Side-chain replacements in a minibinder against a BON domain-containing protein

A tryptophan on a helix of the target offers a binder the largest ring system in the amino acid repertoire. The target is a BON domain-containing protein from Burkholderiales, possibly represented here by a single domain, and the binder is a 68-residue miniprotein. Every structure and every effect on binding described below comes from computation, not experiment.

Target sequence: MKHAAPVLALLCAVAAPHAASAQDAAAPLKQNWFDDPFFRVSAGLPGCPEPEGPFYTAEERRIQIHSRLERGTSCWLAGKCSDSNAYRYDKPLAPKVRAALEAVPGLRRGSVWVMVQRRWVYLQGCVPSPALARQLERAARALPDVEAVVPDLMVGARGKPPYPVAGR

Starting binder sequence: SDELVWEEELEGIKAKFYKSGILVIRFEDKADKDELAKDLAFFKSLPNVTITEEQKGDFYYIKIIKRQ

This is the structural model for those sequences.
Amino acid sequence: MKHAAPVLALLCAVAAPHAASAQDAAAPLKQNWFDDPFFRVSAGLPGCPEPEGPFYTAEERRIQIHSRLERGTSCWLAGKCSDSNAYRYDKPLAPKVRAALEAVPGLRRGSVWVMVQRRWVYLQGCVPSPALARQLERAARALPDVEAVVPDLMVGARGKPPYPVAGR
Amino acid sequence: SDELVWEEELEGIKAKFYKSGILVIRFEDKADKDELAKDLAFFKSLPNVTITEEQKGDFYYIKIIKRQ
């Protein structure tokens, strides 16, 4: 006579859709795996959404390695860099970018973050006026080691930001 | 002997850059074949490089030399 124990074990295994529920409860963590510079330079506009920054899941990291392998060589291949990995310039560049932005009058009236990847400077956040956005872009672009500036700045702190937002 | 400037290794990919201006990339066998094919196509499309390729056991090597 087969007893209910196999059925209970099956129900426990089915009730241990804990495998599926555990997966739902354990969302993948994002980390700055590559240690790309990402920092806030001002906090003057309350409610400005924080950018996602260079944070990836382990699966996204795997894809990012290939993209970085390719994109990192472009400066060297163009004859603009002696190092074949442009991402290696970012850590020494980051404090220079910070200093250049901090010299811009009115920076503290915005809420601005900076990301640096392969000598590209991403300006993200909120500013009180388009004039401040232009001043920040000019200041970053003037640095000799900066190849490009991406000004993803929103005027005001309301509306849809032009950058990916943390926690979404 | 050629002096190593840097090396980095992550996720089955090792890259070495030498003072002579040679970049060597090693892929593990069983690496993501689709991504490897994209990387290889990218490097082969470049106009000012010499590329050599070599399979050694479980590893696939690309050697990239920038032409003047």

The tryptophan is target W76, on a largely helical surface that also includes I65, H66, L69, E70, T73 and L77. In the starting model, binder F17, L23, I64 and K66 gather around it. The binder's helix faces target H66, E70 and T73, while its first strand reaches the target loop bearing D83 and N85. Replacements always refer to the binder, and each variant is compared with the parent, the best design so far.

1. K38->D with D39->P: a far worse predicted binder. In the parent's helix, K38 only grazes target E70, while D39 hydrogen-bonds to target H66. The variant cannot be placed reliably on the target. Proline may disrupt the helix as well as removing that bond, and the new aspartate may repel E70, but the effects are not separated.

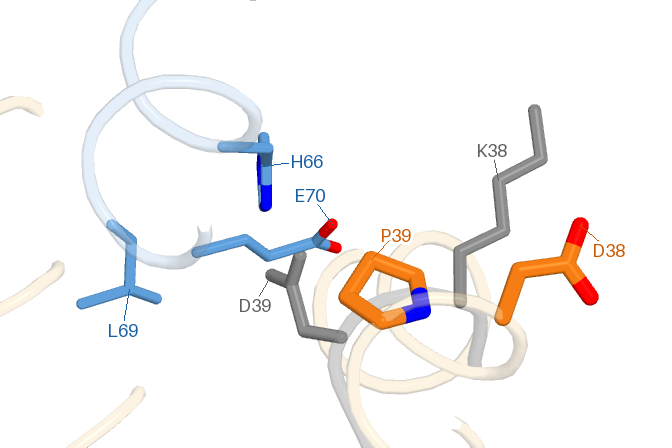
K38->D and D39->P near target H66, L69 and E70, with the variant overlaid on the parent's pose, old side chains gray, new ones orange and target residues blue. Dashes in these pictures mark polar contacts in a single prediction; a bond that most other predictions lack is treated as absent in the text.

2. L10->I with E11->I is worth a look, because it leaves predicted binding about where it was. In the first strand, I10 keeps the leucine's contacts with target F34 and I65. In the adjoining loop, I11 still touches target R61 and I65 but cannot form the glutamate's salt bridge to R61, which therefore seems dispensable here. The parent stays.

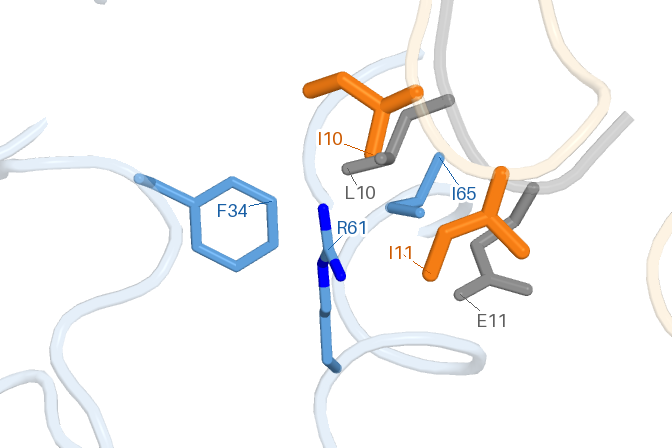
L10->I and E11->I beside target F34, R61 and I65.

3. K66->F makes predicted binding far weaker. From the last strand, the lysine lies along target W76 and L77 and hydrogen-bonds to the W76 backbone. No dependable complex emerges with phenylalanine. A ring offers nonpolar surface but no hydrogen-bond donor, so the lysine's combination of flexible stem and polar tip probably matters.

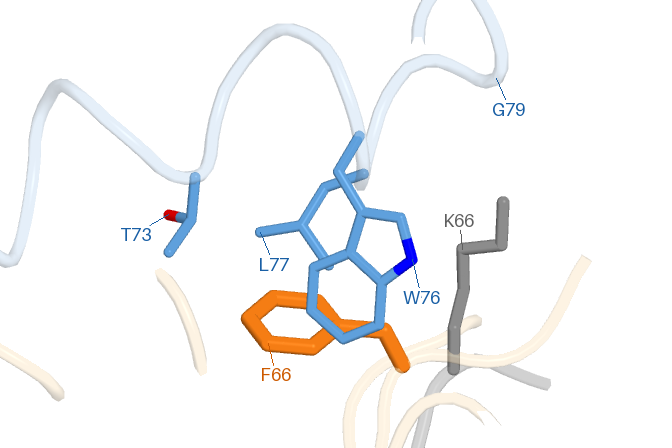
K66->F overlaid on the parent's pose, with target T73, W76, L77 and G79.

4. D39->Q with V49->I: a much poorer binder in the prediction, with an uncertain placement. Glutamine removes a negative charge near target E70, but its extra length may upset the hydrogen bond to target H66. V49, in the fourth strand, has only marginal contact with target L77, and enlarging it could disturb the binder's own packing. Either could be responsible.

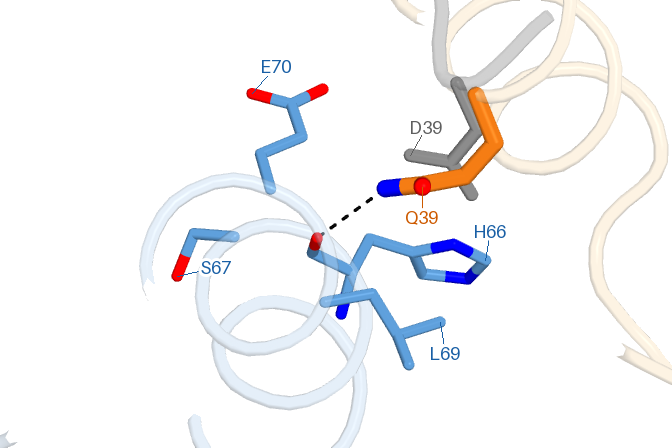
D39->Q among target H66, S67, L69 and E70.

5. L23->Q with F27->Y merits attention because it severely impairs predicted binding. Both positions lie in the third strand, where L23 rests against target W76 and F27 against target H66 and L69. The variant finds no settled position. Each replacement adds a polar group to a largely nonpolar contact, plausibly at a cost.

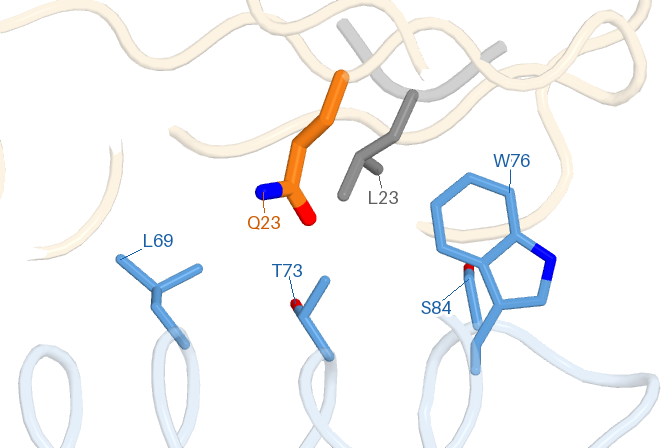
L23->Q with target L69, T73, W76 and S84.

6. D32->Y makes computed binding much weaker. The aspartate, in the binder's helix, forms a salt bridge with target R62. Tyrosine is neutral and much bulkier, and the resulting complex is too uncertain to interpret. Lost charge pairing and crowding are both reasonable explanations.

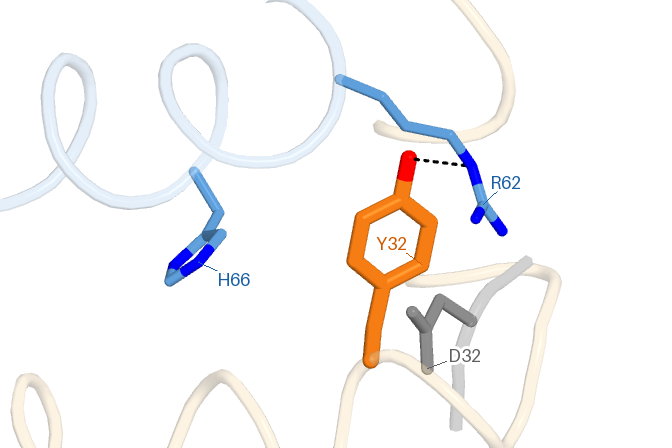
D32->Y beside target R62 and H66.

7. F27->P: a far worse binder, as modelled, with no trustworthy binding geometry. Proline removes the ring that covers target H66 and L69. It also lacks the backbone amide hydrogen used in strand pairing, so the damage may extend to the binder's sheet.

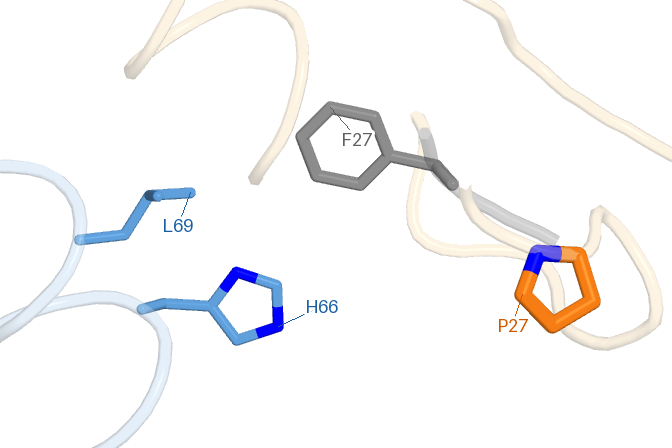
F27->P overlaid on the parent's pose, with target H66 and L69.

8. I13->A with L23->S deserves a look, because it sharply reduces predicted binding. I13, in the second strand, meets target I65 and H66, and L23 meets target W76. With both shortened, the binder has no well-defined seat. The likely cause is lost hydrophobic surface at one or both sites.

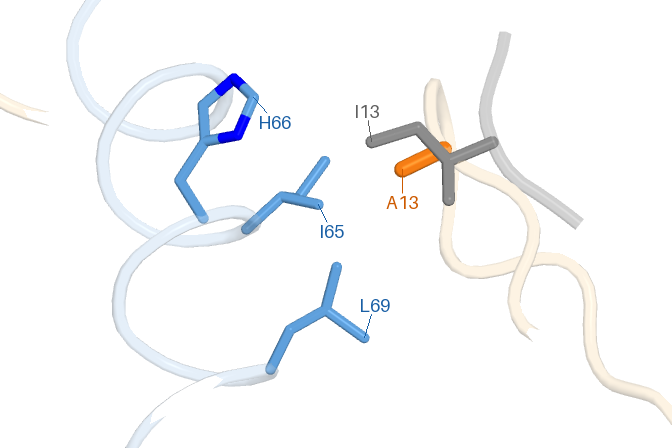
I13->A with target I65, H66 and L69.

9. G21->V makes predicted binding far weaker and leaves the complex unresolved. This glycine, in the third strand, scarcely reaches target W76, so its contacts explain little. Glycine permits tight spacing and unusual backbone angles, either of which a branched side chain could obstruct.

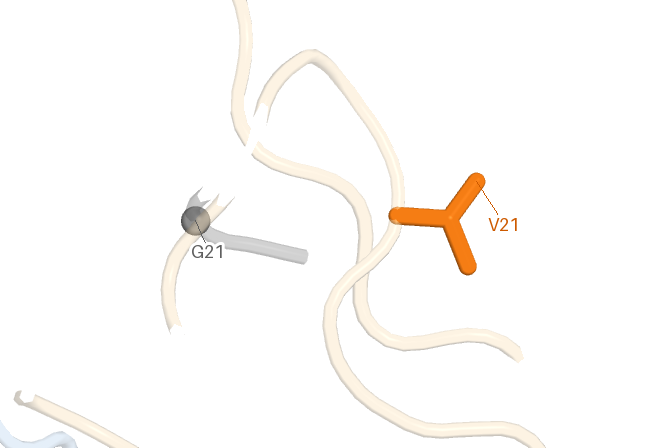
G21->V overlaid on the parent's pose, with no target residue near enough to draw.

10. L23->Q with F42->Y: a much worse predicted binder, again without a reliable placement. L23 supports target W76, while F42, on the helix, lies against target E70. Every variant that makes position 23 polar has fared badly, which casts suspicion on it, although each also carries another replacement.

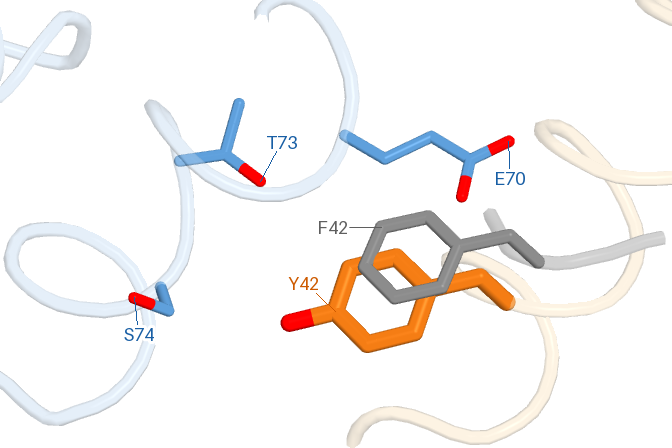
F42->Y overlaid on the parent's pose, with target E70, T73 and S74.

11. E35->D with I64->V is of interest because it impairs predicted binding. Helix residue E35 touches target H66, and I64, in the last strand, touches target W76. Each replacement removes a single carbon, yet the docking becomes doubtful. At least one of these positions may need its full reach.

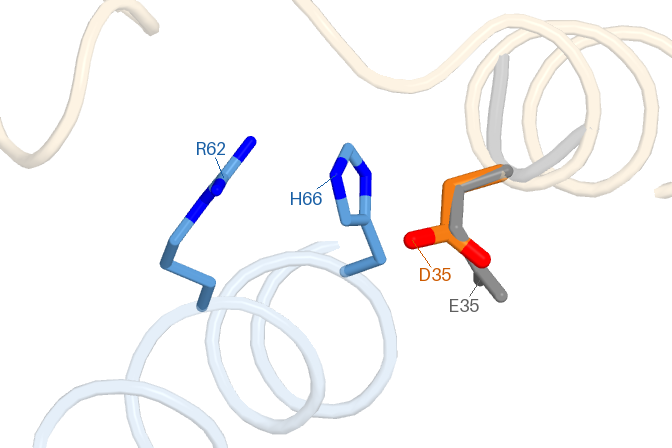
E35->D near target R62 and H66.

12. F27->H makes modelled binding weaker. Where phenylalanine covers target H66 and L69, histidine only brushes H66, and the hydrogen bond from binder E8 to target N85 also disappears. A smaller, more polar ring apparently suits this patch less well. The starting design is still the parent.

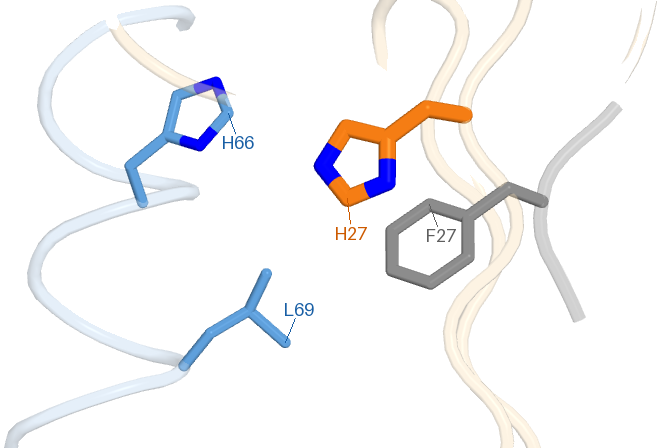
F27->H facing target H66 and L69.

13. L10->W with E35->Q: a better predicted binder, and the new parent. The leucine contacts target F34 and I65, whereas the tryptophan spans I65 and L69. Q35 keeps the glutamate's contact with target H66 without its charge. Binder E11 loses its R61 salt bridge and I65 contact, and binder F27 leaves L69. The broad indole may cover the nonpolar helix face better, but the gain belongs to the pair.

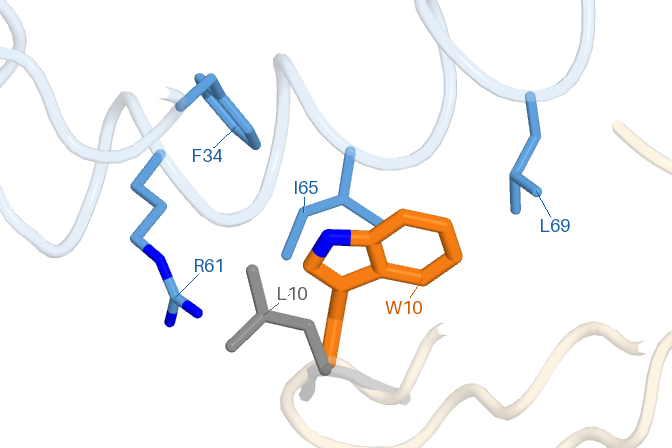
L10->W with target F34, R61, I65 and L69.

14. I25->L with K38->R is worth examining, because it greatly impairs predicted binding. I25, in the third strand, contacts target L69, and K38 lies at the fringe of target E70. Both replacements are conservative, yet no credible complex is obtained. Isoleucine suits strands better than leucine does, but the contacts alone do not explain so large a loss.

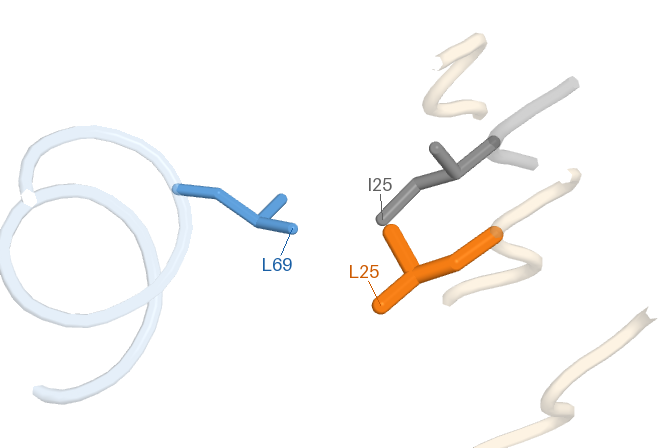
I25->L beside target L69.

15. I13->V with F17->Y makes predicted binding far weaker. Both lie in the second strand. In this parent I13 contacts target H66 and L69, whereas valine touches only I65. Y17 retains target W76 and S84, gives up D83 and hydrogen-bonds to the S82 backbone, while binder F27 picks up H66. These new contacts evidently do not compensate, perhaps because L69 is less well covered.

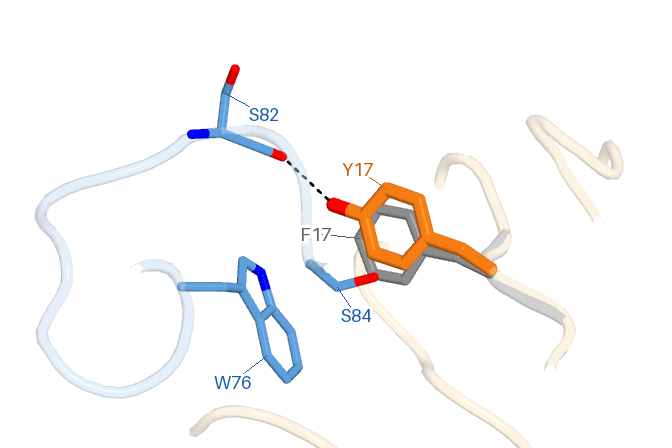
F17->Y with target W76, S82 and S84, the parent overlaid on the variant's pose.

16. G21->A: a far worse binder by prediction, with no clear position on the target. The glycine hardly contacts target W76, yet even an added methyl group is costly. Together with the valine result, this suggests a requirement for glycine's small size or backbone freedom.

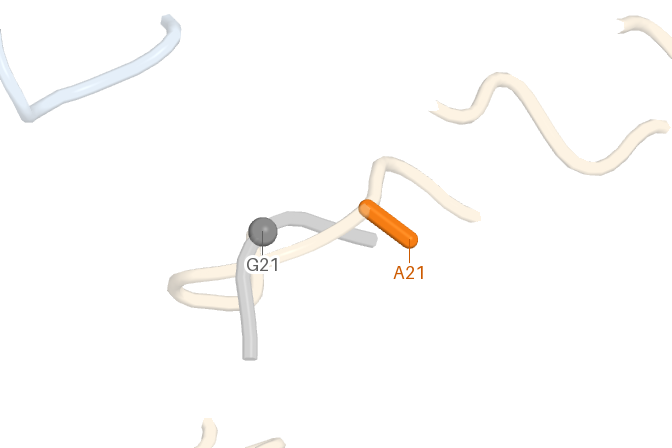
G21->A overlaid on the parent's pose, with no target residue close enough to show.

17. F42->W with L46->M repays a look, because it barely moves predicted binding. W42 keeps the contact with target E70 and extends to L77, which M46, in the following loop, touches as leucine did. Binder W6 gains target S84 and binder F43 gains T73, but binder I13 loses H66 and binder N48 loses a hydrogen bond to the L77 backbone. These shifts may cancel, and the parent is retained.

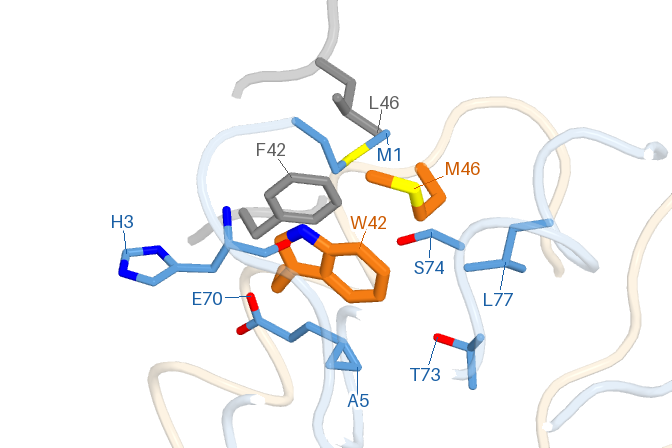
F42->W and L46->M with target residues including E70, T73, S74 and L77.

18. D29->E makes predicted binding essentially no different. Neither acid has a lasting target contact from this loop. Binder F27 and F43 take up contact with target L69 as binder W10 loses it. The result is consistent with a position outside the interface, and the replacement is not kept.

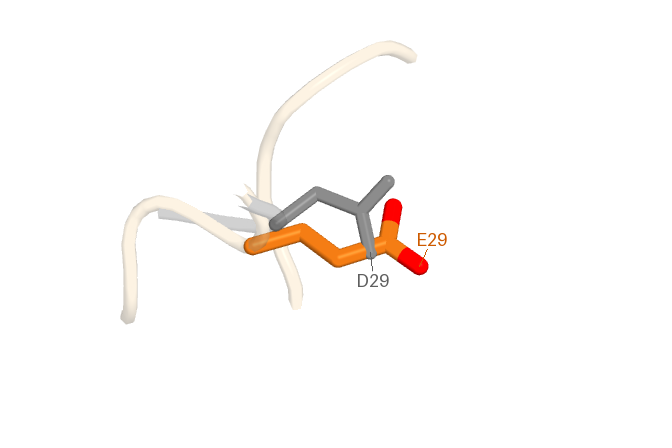
D29->E, with no target residue within drawing range.

19. F42->K: a far better predicted binder, which becomes the parent. Phenylalanine lies against target E70, whereas lysine only skims it. A positive charge should suit that acidic neighbour better than an aromatic ring, although no salt bridge is seen. The helix also appears to resettle: binder D32 gains contact with target H66 and L36 with L69, while D39 loses its hydrogen bond to H66. Elsewhere, binder W6 gains target S84, I13 loses H66 and F17 loses D83. The benefit may owe as much to this rearrangement as to charge.

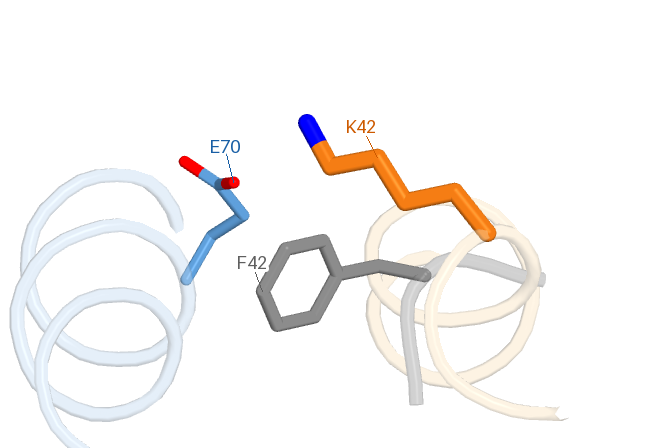
F42->K beside target E70, the parent overlaid on the variant's pose.

The best design overall carries L10->W, E35->Q and F42->K. It is predicted to bind far better than the starting design, and its interface is modelled with confidence.

Final binder sequence: SDELVWEEEWEGIKAKFYKSGILVIRFEDKADKDQLAKDLAKFKSLPNVTITEEQKGDFYYIKIIKRQ

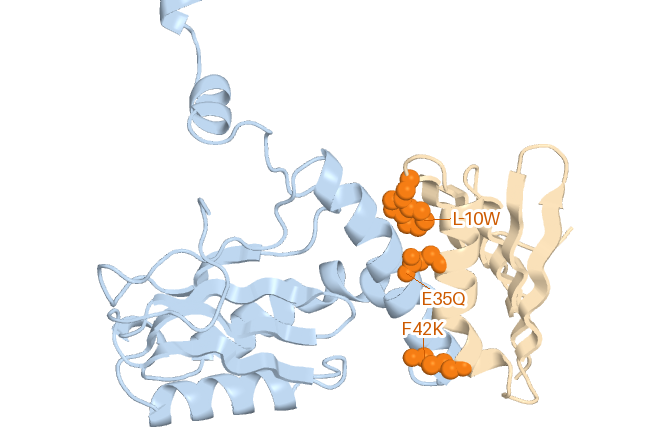
The final complex, with the target pale blue, the binder pale orange and side chains that differ from the start as orange spheres.

The predictions favor a hydrophobic cradle for target W76, made from binder F17, L23 and I64 and completed by K66, which hydrogen-bonds to the target backbone. They also favor substantial nonpolar side chains over target I65 and L69, supplied by binder W10 and I13. Binder W6 secures the target loop, hydrogen-bonding to D83 and lying against S84, N85 and R88.

Along the binder's helix, the favored arrangement sets polar D32 and Q35 against target H66, and hydrophobic L36, L40 and F43 along the stretch from target L69 to A78, with binder V49 also meeting L77. Binder D39 rests against target E70, and near that glutamate, lysine at position 42 is preferred to phenylalanine.

The clearest things to avoid, according to the predictions, are alanine or valine in place of G21, phenylalanine at 66, tyrosine at 32, and proline or histidine at 27. Paired replacements also argue, less directly, against shortening I13, making L23 polar or replacing D39 with proline or glutamine. Positions 11 and 29 appear more forgiving.